A binder at this site on the serine-protein kinase RsbW, from Actinomycetota, faced a problem of mixed chemistry. The helices there carry acidic side chains, which are costly to take out of water without a polar partner, beside hydrophobic ones, which favor burial. The binder was a nanobody of 114 residues. Every structure and outcome described here was computed, and none was measured.

The target sequence was: MTEETAAPSPGATDVRDAVTVRMPADSAYLSVLRTATAGLAARLDFTLDEIEDLRIGVDEACAMLLTQALPGTDLTTDFELTGDGMRISVSVLTADGRLPARDTFAWTVLSALAGEVDADAGPDDRVSIVLHKRRGVAETA

The starting nanobody was: QVQLVETGGGLVQPGGSLRLSCTASGFTVISKPMTWYRQAPGKQRELVAVIFRYNKEINYTDSVRGRFTISRDNTKNMVYLQMNSLKPEDTAVYYCNVLRSDSWGQGTQVTVSS

This is the structural model for those sequences.
């Protein structure tokens, strides 16, 4: 059987490893995310410091979004295990889709922990904060 | 067992200074993002200062920038908040913590009043 010059293959980036956690948009549930973040990052050869920073970063992102979340709705976290690290998207439904302010002390703290950080608005006034933590390159380089 | 104990609060006149101390046990302060928060009566607790692991970065909320200094002593496993040029608006209970930790100590009361 001739292997497919035309057949689609997954691209250079593979998203086969993904986990979604859905929970009430309530700070009482944040410990679930702390555990999930630490567990997933440990599978990816993050250092202990990187794991802790990422866990605190997720917690901070959730805290920012919970101020805007509609009562009685969910907070959704998507973890995507990438070739160079982990992308984490935290999202809530909001009344108006307004993005968190980026010129705040809270945003500065989040960026220091997580590296690449962005906010996005989606359909139905869903607001997301996206963190992308890359694994440290071996220091021997 | 992780514990944080805040001390050094007191009554001070406007323009005065205080140094708050935070004694940590159960972990080492150099390896954590350490913070000071404060809570004034009837207000939400607010982050005042943060010092990131291994002194990578230090940041302050705008109302205290230039007046307060966060630091730590790794030999004694302690975190400090030096507060200068104190104002009545700085009156609050001050708490030391690891950034985003749910575990709070009793805090230490700072009262700035003539």
């Amino acid at each position: 059987m001739t292997e497919e010059t035309a057949a689609p293959s997954p691209g250079a980036t593979d998203v086969r490893d993904a986990v979604t956690v859905r929970m009430p948009a309530d700070s009482a549930y944040l410990s679930v995310l702390r555990t999930a973040t630490a567990g997933l990052a440990a599978r990816l050869d993050f250092t202990l410091d990187e794991i802790e920073d990422l866990r605190i970063g997720v917690d901070e992102a959730c805290a920012m979004l919970l101020t805007q979340a509609l009562p009685g709705t969910d907070l959704t976290t998507d973890f995507e295990l990438t070739g160079d690290g982990m992308r984490i998207s935290v999202s809530v439904l909001t009344a108006d889709g307004r993005l968190p302010a980026r010129d705040t002390f809270a945003w500065t703290v989040l960026s220091a922990l997580a590296g690449e950080v962005d906010a996005d608005a989606g359909p139905d006034d869903r607001v997301s904060i996206v963190l992308h933590k890359r694994r440290g390159v071996a220091e021997t380089a | 067992q992780v514990q944080l104990v805040e001390t050094g609060g007191g009554l001070v006149q406007p323009g005065g200074s205080l140094r708050l101390s935070c004694t940590a046990s159960g972990f080492t302060v150099i390896s954590k993002p350490m913070t000071w928060y404060r809570q004034a009566p009837g207000k939400q607790r607010e982050l005042v200062a943060v010092i990131f692991r291994y002194n990578k970065e230090i940041n302050y909320t705008d109302s205290v920038r230039g007046r307060f200094t966060i630091s730590r002593d790794n030999t004694k496993n302690m975190v400090y908040l030096q507060m200068n040029s104190l104002k009545p608006e700085d009156t609050a209970v001050y708490y030391c913590n690891v950034l985003r930790s749910d575990s709070w100590g009793q805090g230490t009361q700072v009262t700035v009043s003539s």

Numbering runs sequentially along each chain, with no antibody scheme. At the start, the binder's K32, R53 and R100 formed salt bridges with the target's acids, while its L47, V50, N59 and T61 gathered around the target's F105. Below, mutated residues belong to the binder, and the residues they touch belong to the target.

The first mutant combined R53Y in CDR2 with R100N in CDR3. R53 had formed salt bridges with D49, E52 and D53, and R100 with D59 and E60. The pair was expected to weaken binding greatly. No reliable pose emerged, perhaps because so much charge pairing was removed at once, and the starting nanobody remained the working design.

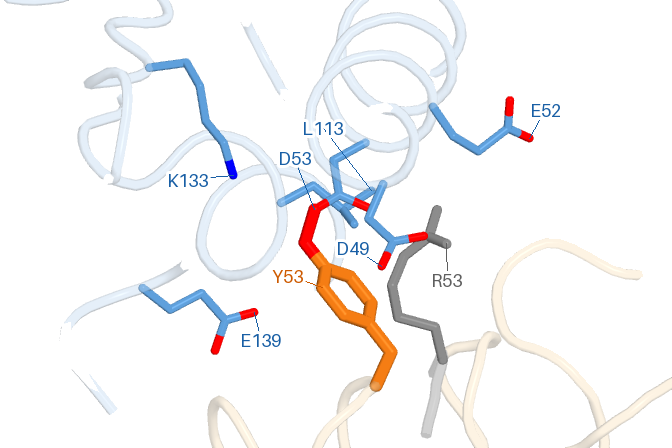
R53Y near target D49, E52 and D53, with the old side chain gray, the new one orange and target residues blue. Here and below, any dashes link polar atoms that lie close in one sampled model; some don't hold up in repeat predictions, and the text doesn't count them.

L99V, R100W and D102E then altered CDR3. L99 had rested on I56, V109 and L113, R100 had lain against I56 beside its salt bridges, and D102 had grazed R34. Swapping these in was predicted to make a stronger binder, and all were carried forward. W100 packed against I56, V99 only brushed it, and E102 had no lasting contact. With the salt bridges at position 100 gone and the packing sparser, the contacts did not explain the gain.

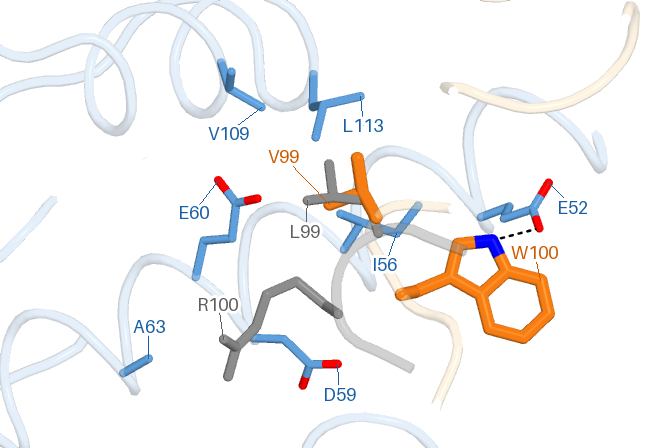
R100W and L99V near target I56, D59, E60 and V109.

Y54G was paired with V99L. Y54 had only skimmed D49, and V99 had only skimmed I56. According to the prediction, the mutant was far worse at holding the target. It had no dependable pose. Glycine may have loosened CDR2, or leucine may have crowded the neighboring tryptophan.

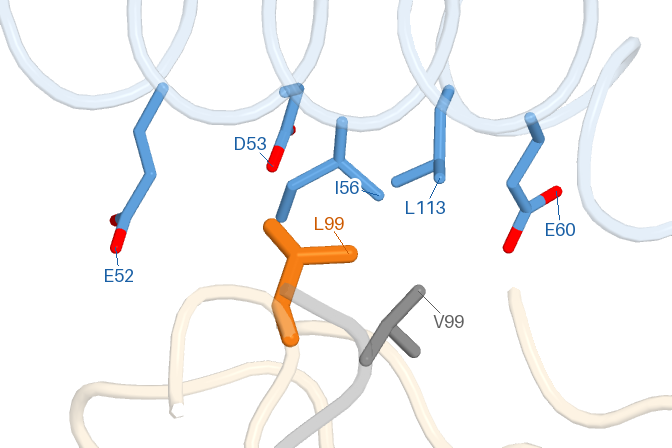
V99L, laid onto the earlier design's pose, near target I56, E60 and L113.

P33Q, F52W and R53K came next. P33, in CDR1, had lain on L113, and F52 on V109, A112 and L113. R53 had supplemented its salt bridges with a hydrogen bond to the D49 backbone. The mutations were expected to weaken binding sharply. The complex could not be modelled with confidence. Lysine keeps arginine's charge but lacks its broad hydrogen-bonding group, though either companion mutation could also have been responsible.

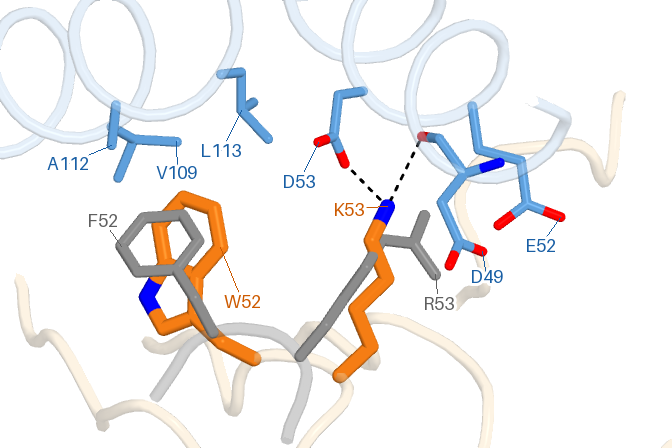
R53K and F52W near target D49, D53, V109 and A112.

Another mutant joined N55G to V99L. N55 had made no consistent contact, while V99 had lightly touched I56. The swap left a much weaker predicted binder, with no settled pose. Leucine 99 had now fared badly twice beside W100, but each time with a new glycine in CDR2, so the cause stayed ambiguous.

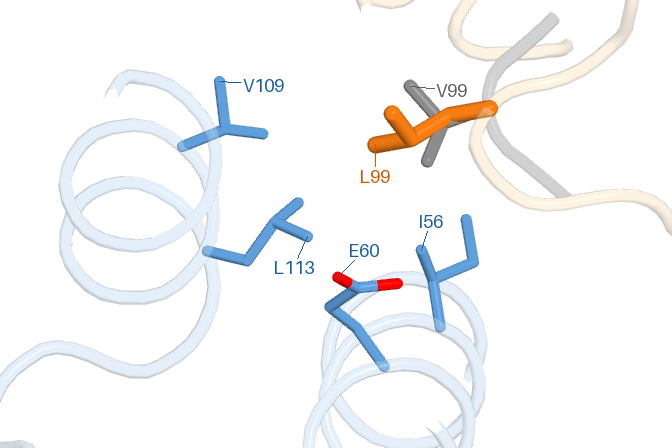
V99L near target I56, V109 and L113.

F52M was tried alone, replacing the ring that had covered V109, A112 and L113. In the prediction, it made the binder better at holding the target, and it joined the working design. M52 packed on A112. In this model W100 reached across I56, E60, A106, V109, L110 and L113 and hydrogen-bonded to E60, while V99 met V109 and E102 paired with R34. Flexible methionine may have let the surfaces settle together more closely than a rigid ring had.

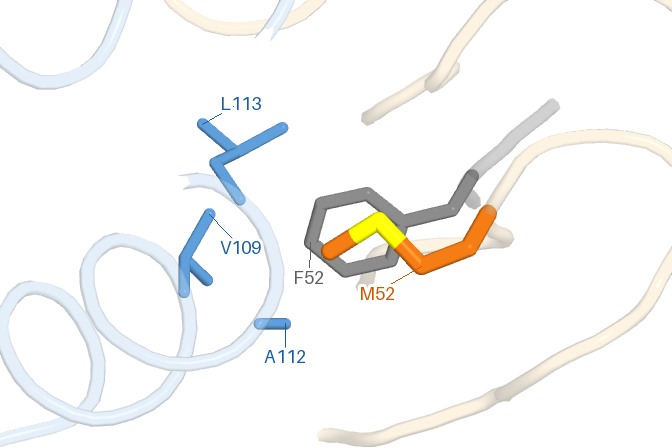
F52M near target V109, A112 and L113.

S31R, R53L and W100Q touched all three CDRs. S31 had grazed D49, R53 had engaged D49, E52 and D53, and W100 had spanned the patch from I56 to L113. The combination was expected to weaken binding severely. No trustworthy pose was found, plausibly because both a charged anchor and a large hydrophobic one had been removed.

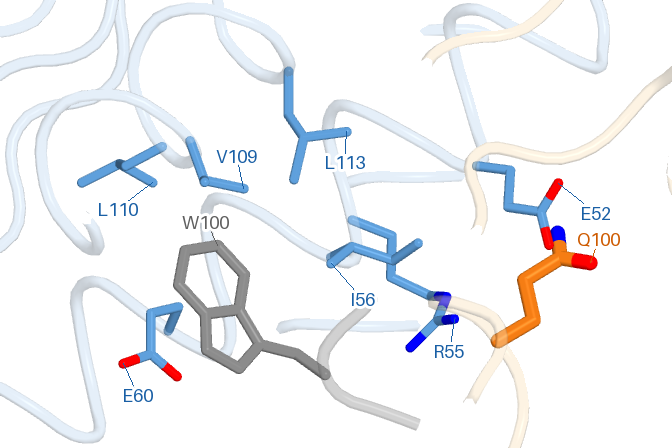
W100Q, laid onto the earlier design's pose, near target I56, E60, V109 and L110.

Y54G, V99L and W100R were then combined. Y54 had brushed D49, V99 had rested on V109, and W100 had made its broad contact. Swapping them in gave a far weaker binder in the calculation. The pose was uncertain, even though L99 and R100 were the starting residues, which suggested that their fit depended on the rest of the binder.

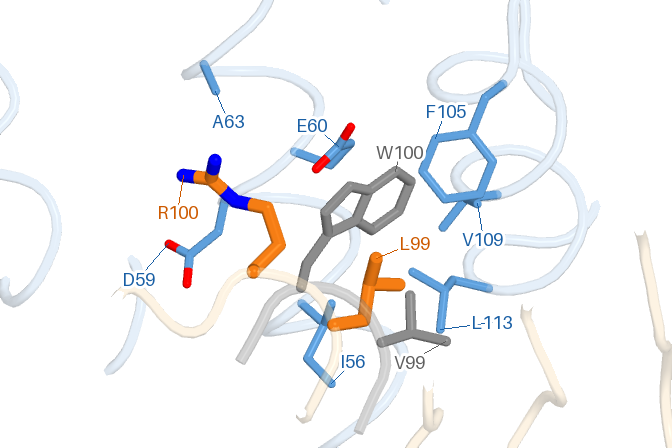
W100R and V99L near target I56, D59, E60 and V109.

The next mutant carried R53K, Y54L and E102L. R53 had bridged to its cluster of acids, Y54 had skimmed D49, and E102 had formed a salt bridge with R34. According to the prediction, it was much worse at holding the target. No convincing pose appeared. Altering one charge pairing while removing another was a possible cause, though Y54L could have contributed.

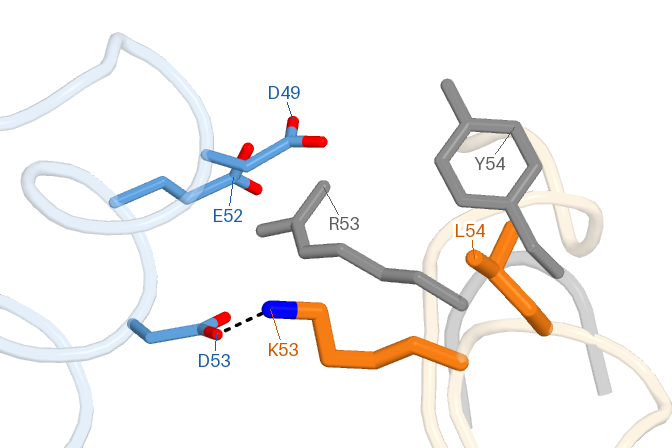
R53K and Y54L near target D49, E52 and D53.

W100R was then made by itself, replacing the indole that had covered the hydrophobic patch and hydrogen-bonded to E60. It was expected to weaken binding greatly. The model lost its well-defined pose, and this time a single mutation was responsible. Arginine could in principle pair with D59 and E60 again, but in this background the broad nonpolar face of tryptophan apparently mattered more.

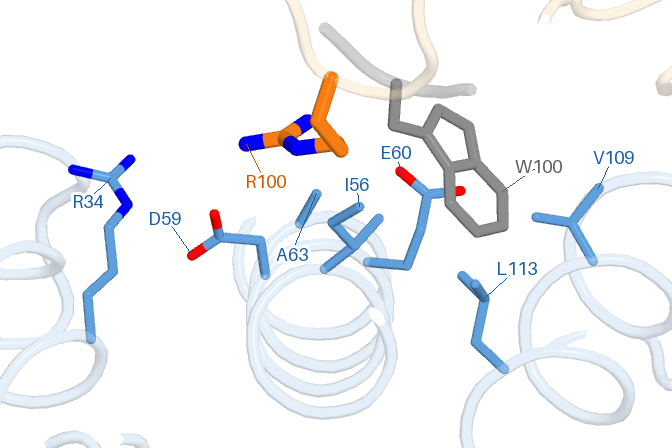
W100R near target I56, D59, E60, V109 and L113.

P33N was paired with N59Y. P33 had leaned on L113, and N59, in CDR2, on F105. Swapping in the pair produced a stronger predicted binder, which became the working design. N33 hydrogen-bonded to D53, and Y59 lay across F105, T108 and A112. An amide beside an acid and a ring along a helix face probably outweighed the losses: L47 left A106, and R53 gave up its E52 salt bridge and its bond to the D49 backbone.

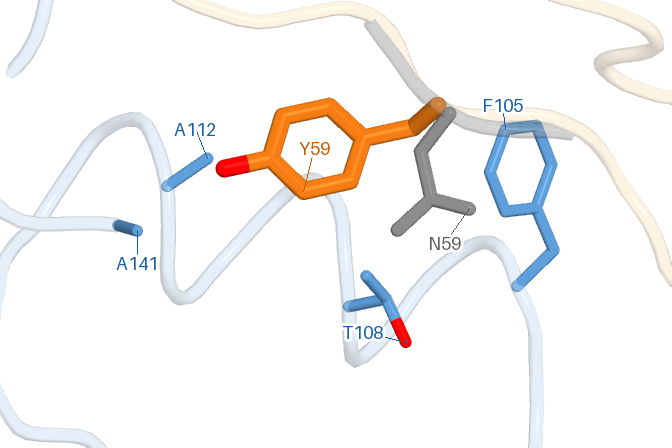
N59Y near target F105, T108 and A112.

M52F, Y59N and W100R restored three starting residues. M52 had touched A112 and L113, Y59 had covered F105, T108 and A112, and W100 had kept its broad packing. The prediction made this mutant far worse at holding the target. It could not be placed reliably, and the earlier result for W100R alone suggested that this mutation could have been enough.

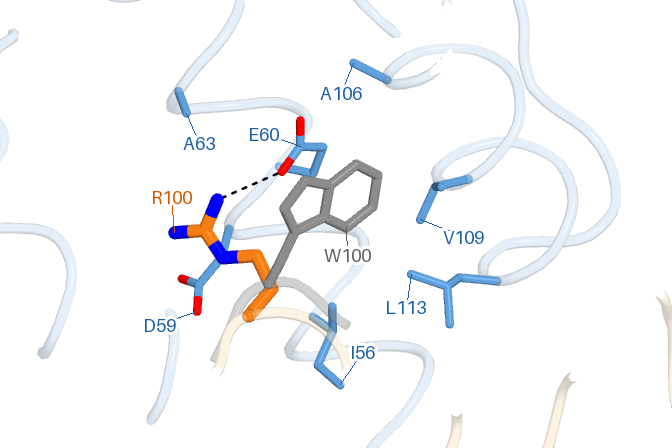
W100R near target I56, E60, A106 and V109.

N33P, made alone, replaced the asparagine that had hydrogen-bonded to D53. It was expected to weaken binding. Proline returned to L113, K32 packed on E52, and R53 regained its E52 salt bridge and backbone bond. These recovered contacts did not compensate, which suggested that a polar partner for D53 was worth more at position 33.

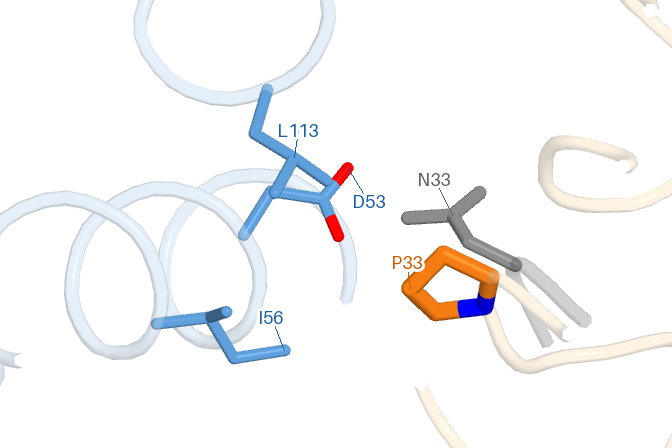
N33P near target D53, I56 and L113.

S31R, Y54H and Y59I followed. S31 and Y54 had each grazed D49, while Y59 had stretched over F105, T108 and A112. Swapping them in was predicted to leave a much weaker binder. R31 and H54 still only grazed D49. I59 kept F105 and T108 but missed A112, and the binder's L47 lost V109. The shorter, branched isoleucine may have covered the helix poorly, although its effect was not isolated.

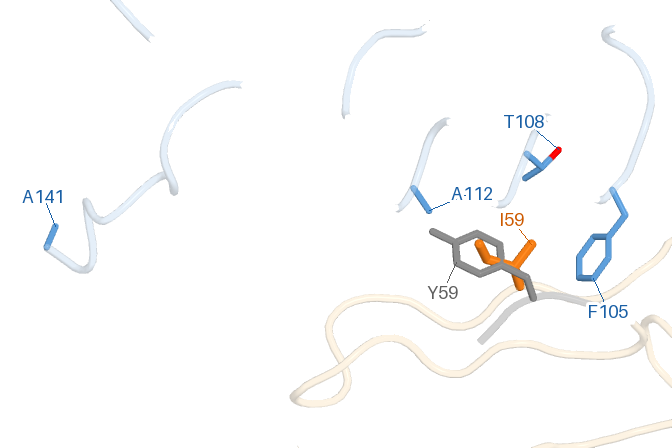
Y59I near target F105, T108 and A112.

K56E was combined with V99L and W100R. K56, in CDR2, had rested against E139 in a target loop, V99 had lightly touched I56, V109 and L113, and W100 had packed beside it. According to the prediction, the mutant was far worse at holding the target. No credible pose resulted. Besides losing the tryptophan, it may have suffered repulsion between the new glutamate and E139.

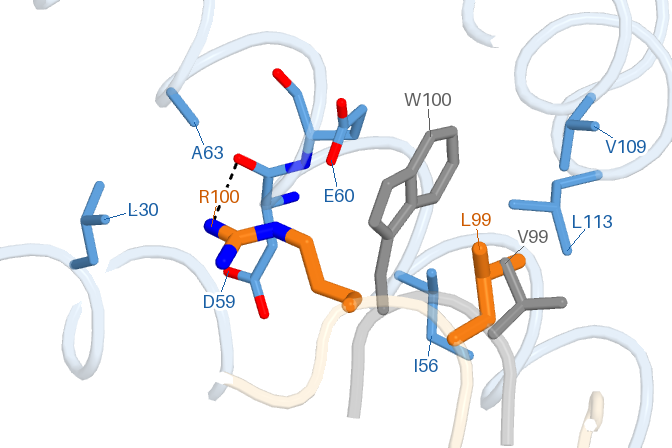
W100R and V99L near target I56, E60, V109 and L113.

N33G and Y54I were tried together. N33 had bonded to D53, and Y54 had skimmed D49. The pair was expected to weaken binding sharply. The pose was unresolved. Glycine has no side chain to offer D53, and Y54 may have supported its own loop, but the two effects could not be separated.

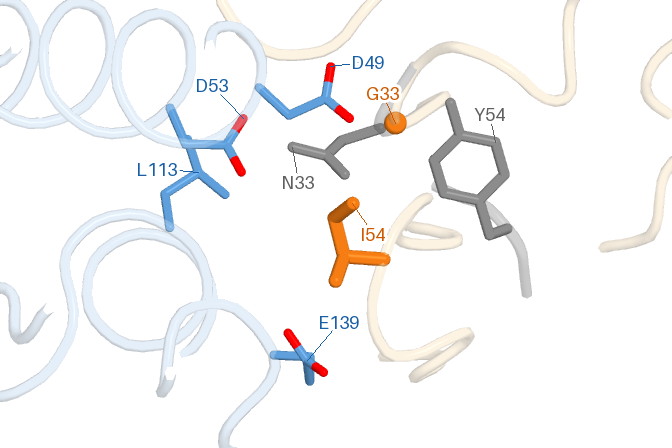
Y54I and N33G, laid onto the earlier design's pose, near target D49, D53 and L113.

Y59N and W100R replaced the aromatic residues that had covered F105, T108 and A112 and the patch from I56 to L113, respectively. The swap left a far weaker predicted binder. No firm pose was obtained, consistent with the loss of much hydrophobic packing, and the working design stayed unchanged.

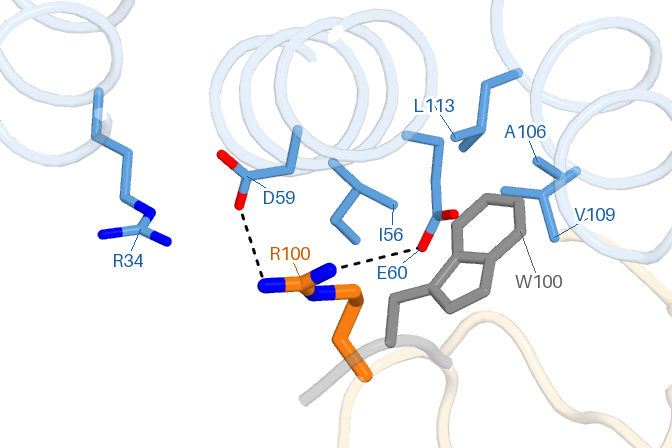
W100R near target I56, E60, A106, V109 and L113.

The best design overall carried P33N, F52M, N59Y, L99V, R100W and D102E. It was predicted to bind far better than the starting nanobody, with a confidently modelled interface.

Its sequence was: QVQLVETGGGLVQPGGSLRLSCTASGFTVISKNMTWYRQAPGKQRELVAVIMRYNKEIYYTDSVRGRFTISRDNTKNMVYLQMNSLKPEDTAVYYCNVVWSESWGQGTQVTVSS

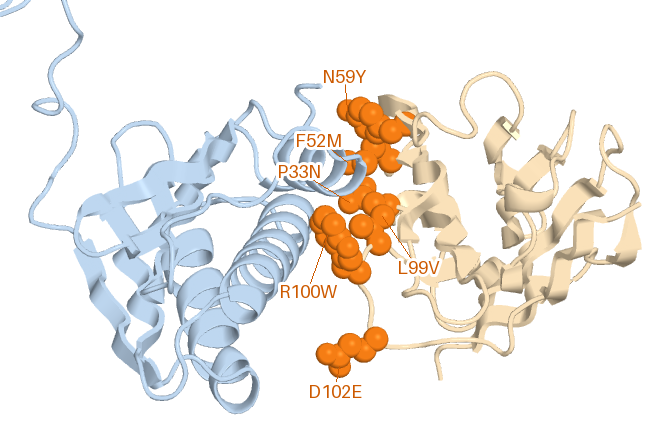
The final complex, with the target pale blue, the binder pale orange and side chains that differ from the start as orange spheres.

For this target, the predictions favored broad hydrophobic coverage with polar partners along the acidic edge. On the binder, that meant tryptophan at 100 over the target's I56, V109, L110 and L113, and flexible methionine at 52 against A112 and L113. Tyrosine at 59, never tested as a lone mutation, joined the binder's L47, V50 and T61 around the target's F105. At the edge, the binder's N33 hydrogen-bonded to D53, K32 paired with E52, and R53 paired with D49 and D53, while K56 rested on E139.

Single mutations argued against returning to arginine at 100, phenylalanine at 52 or proline at 33. Replacing R53 or Y54, or restoring leucine at 99, also went with much weaker predicted binding, but only in combinations, so these were softer warnings. Extra salt bridges did not guarantee a better prediction, and the favored design gave some up while gaining packing and a hydrogen bond to D53.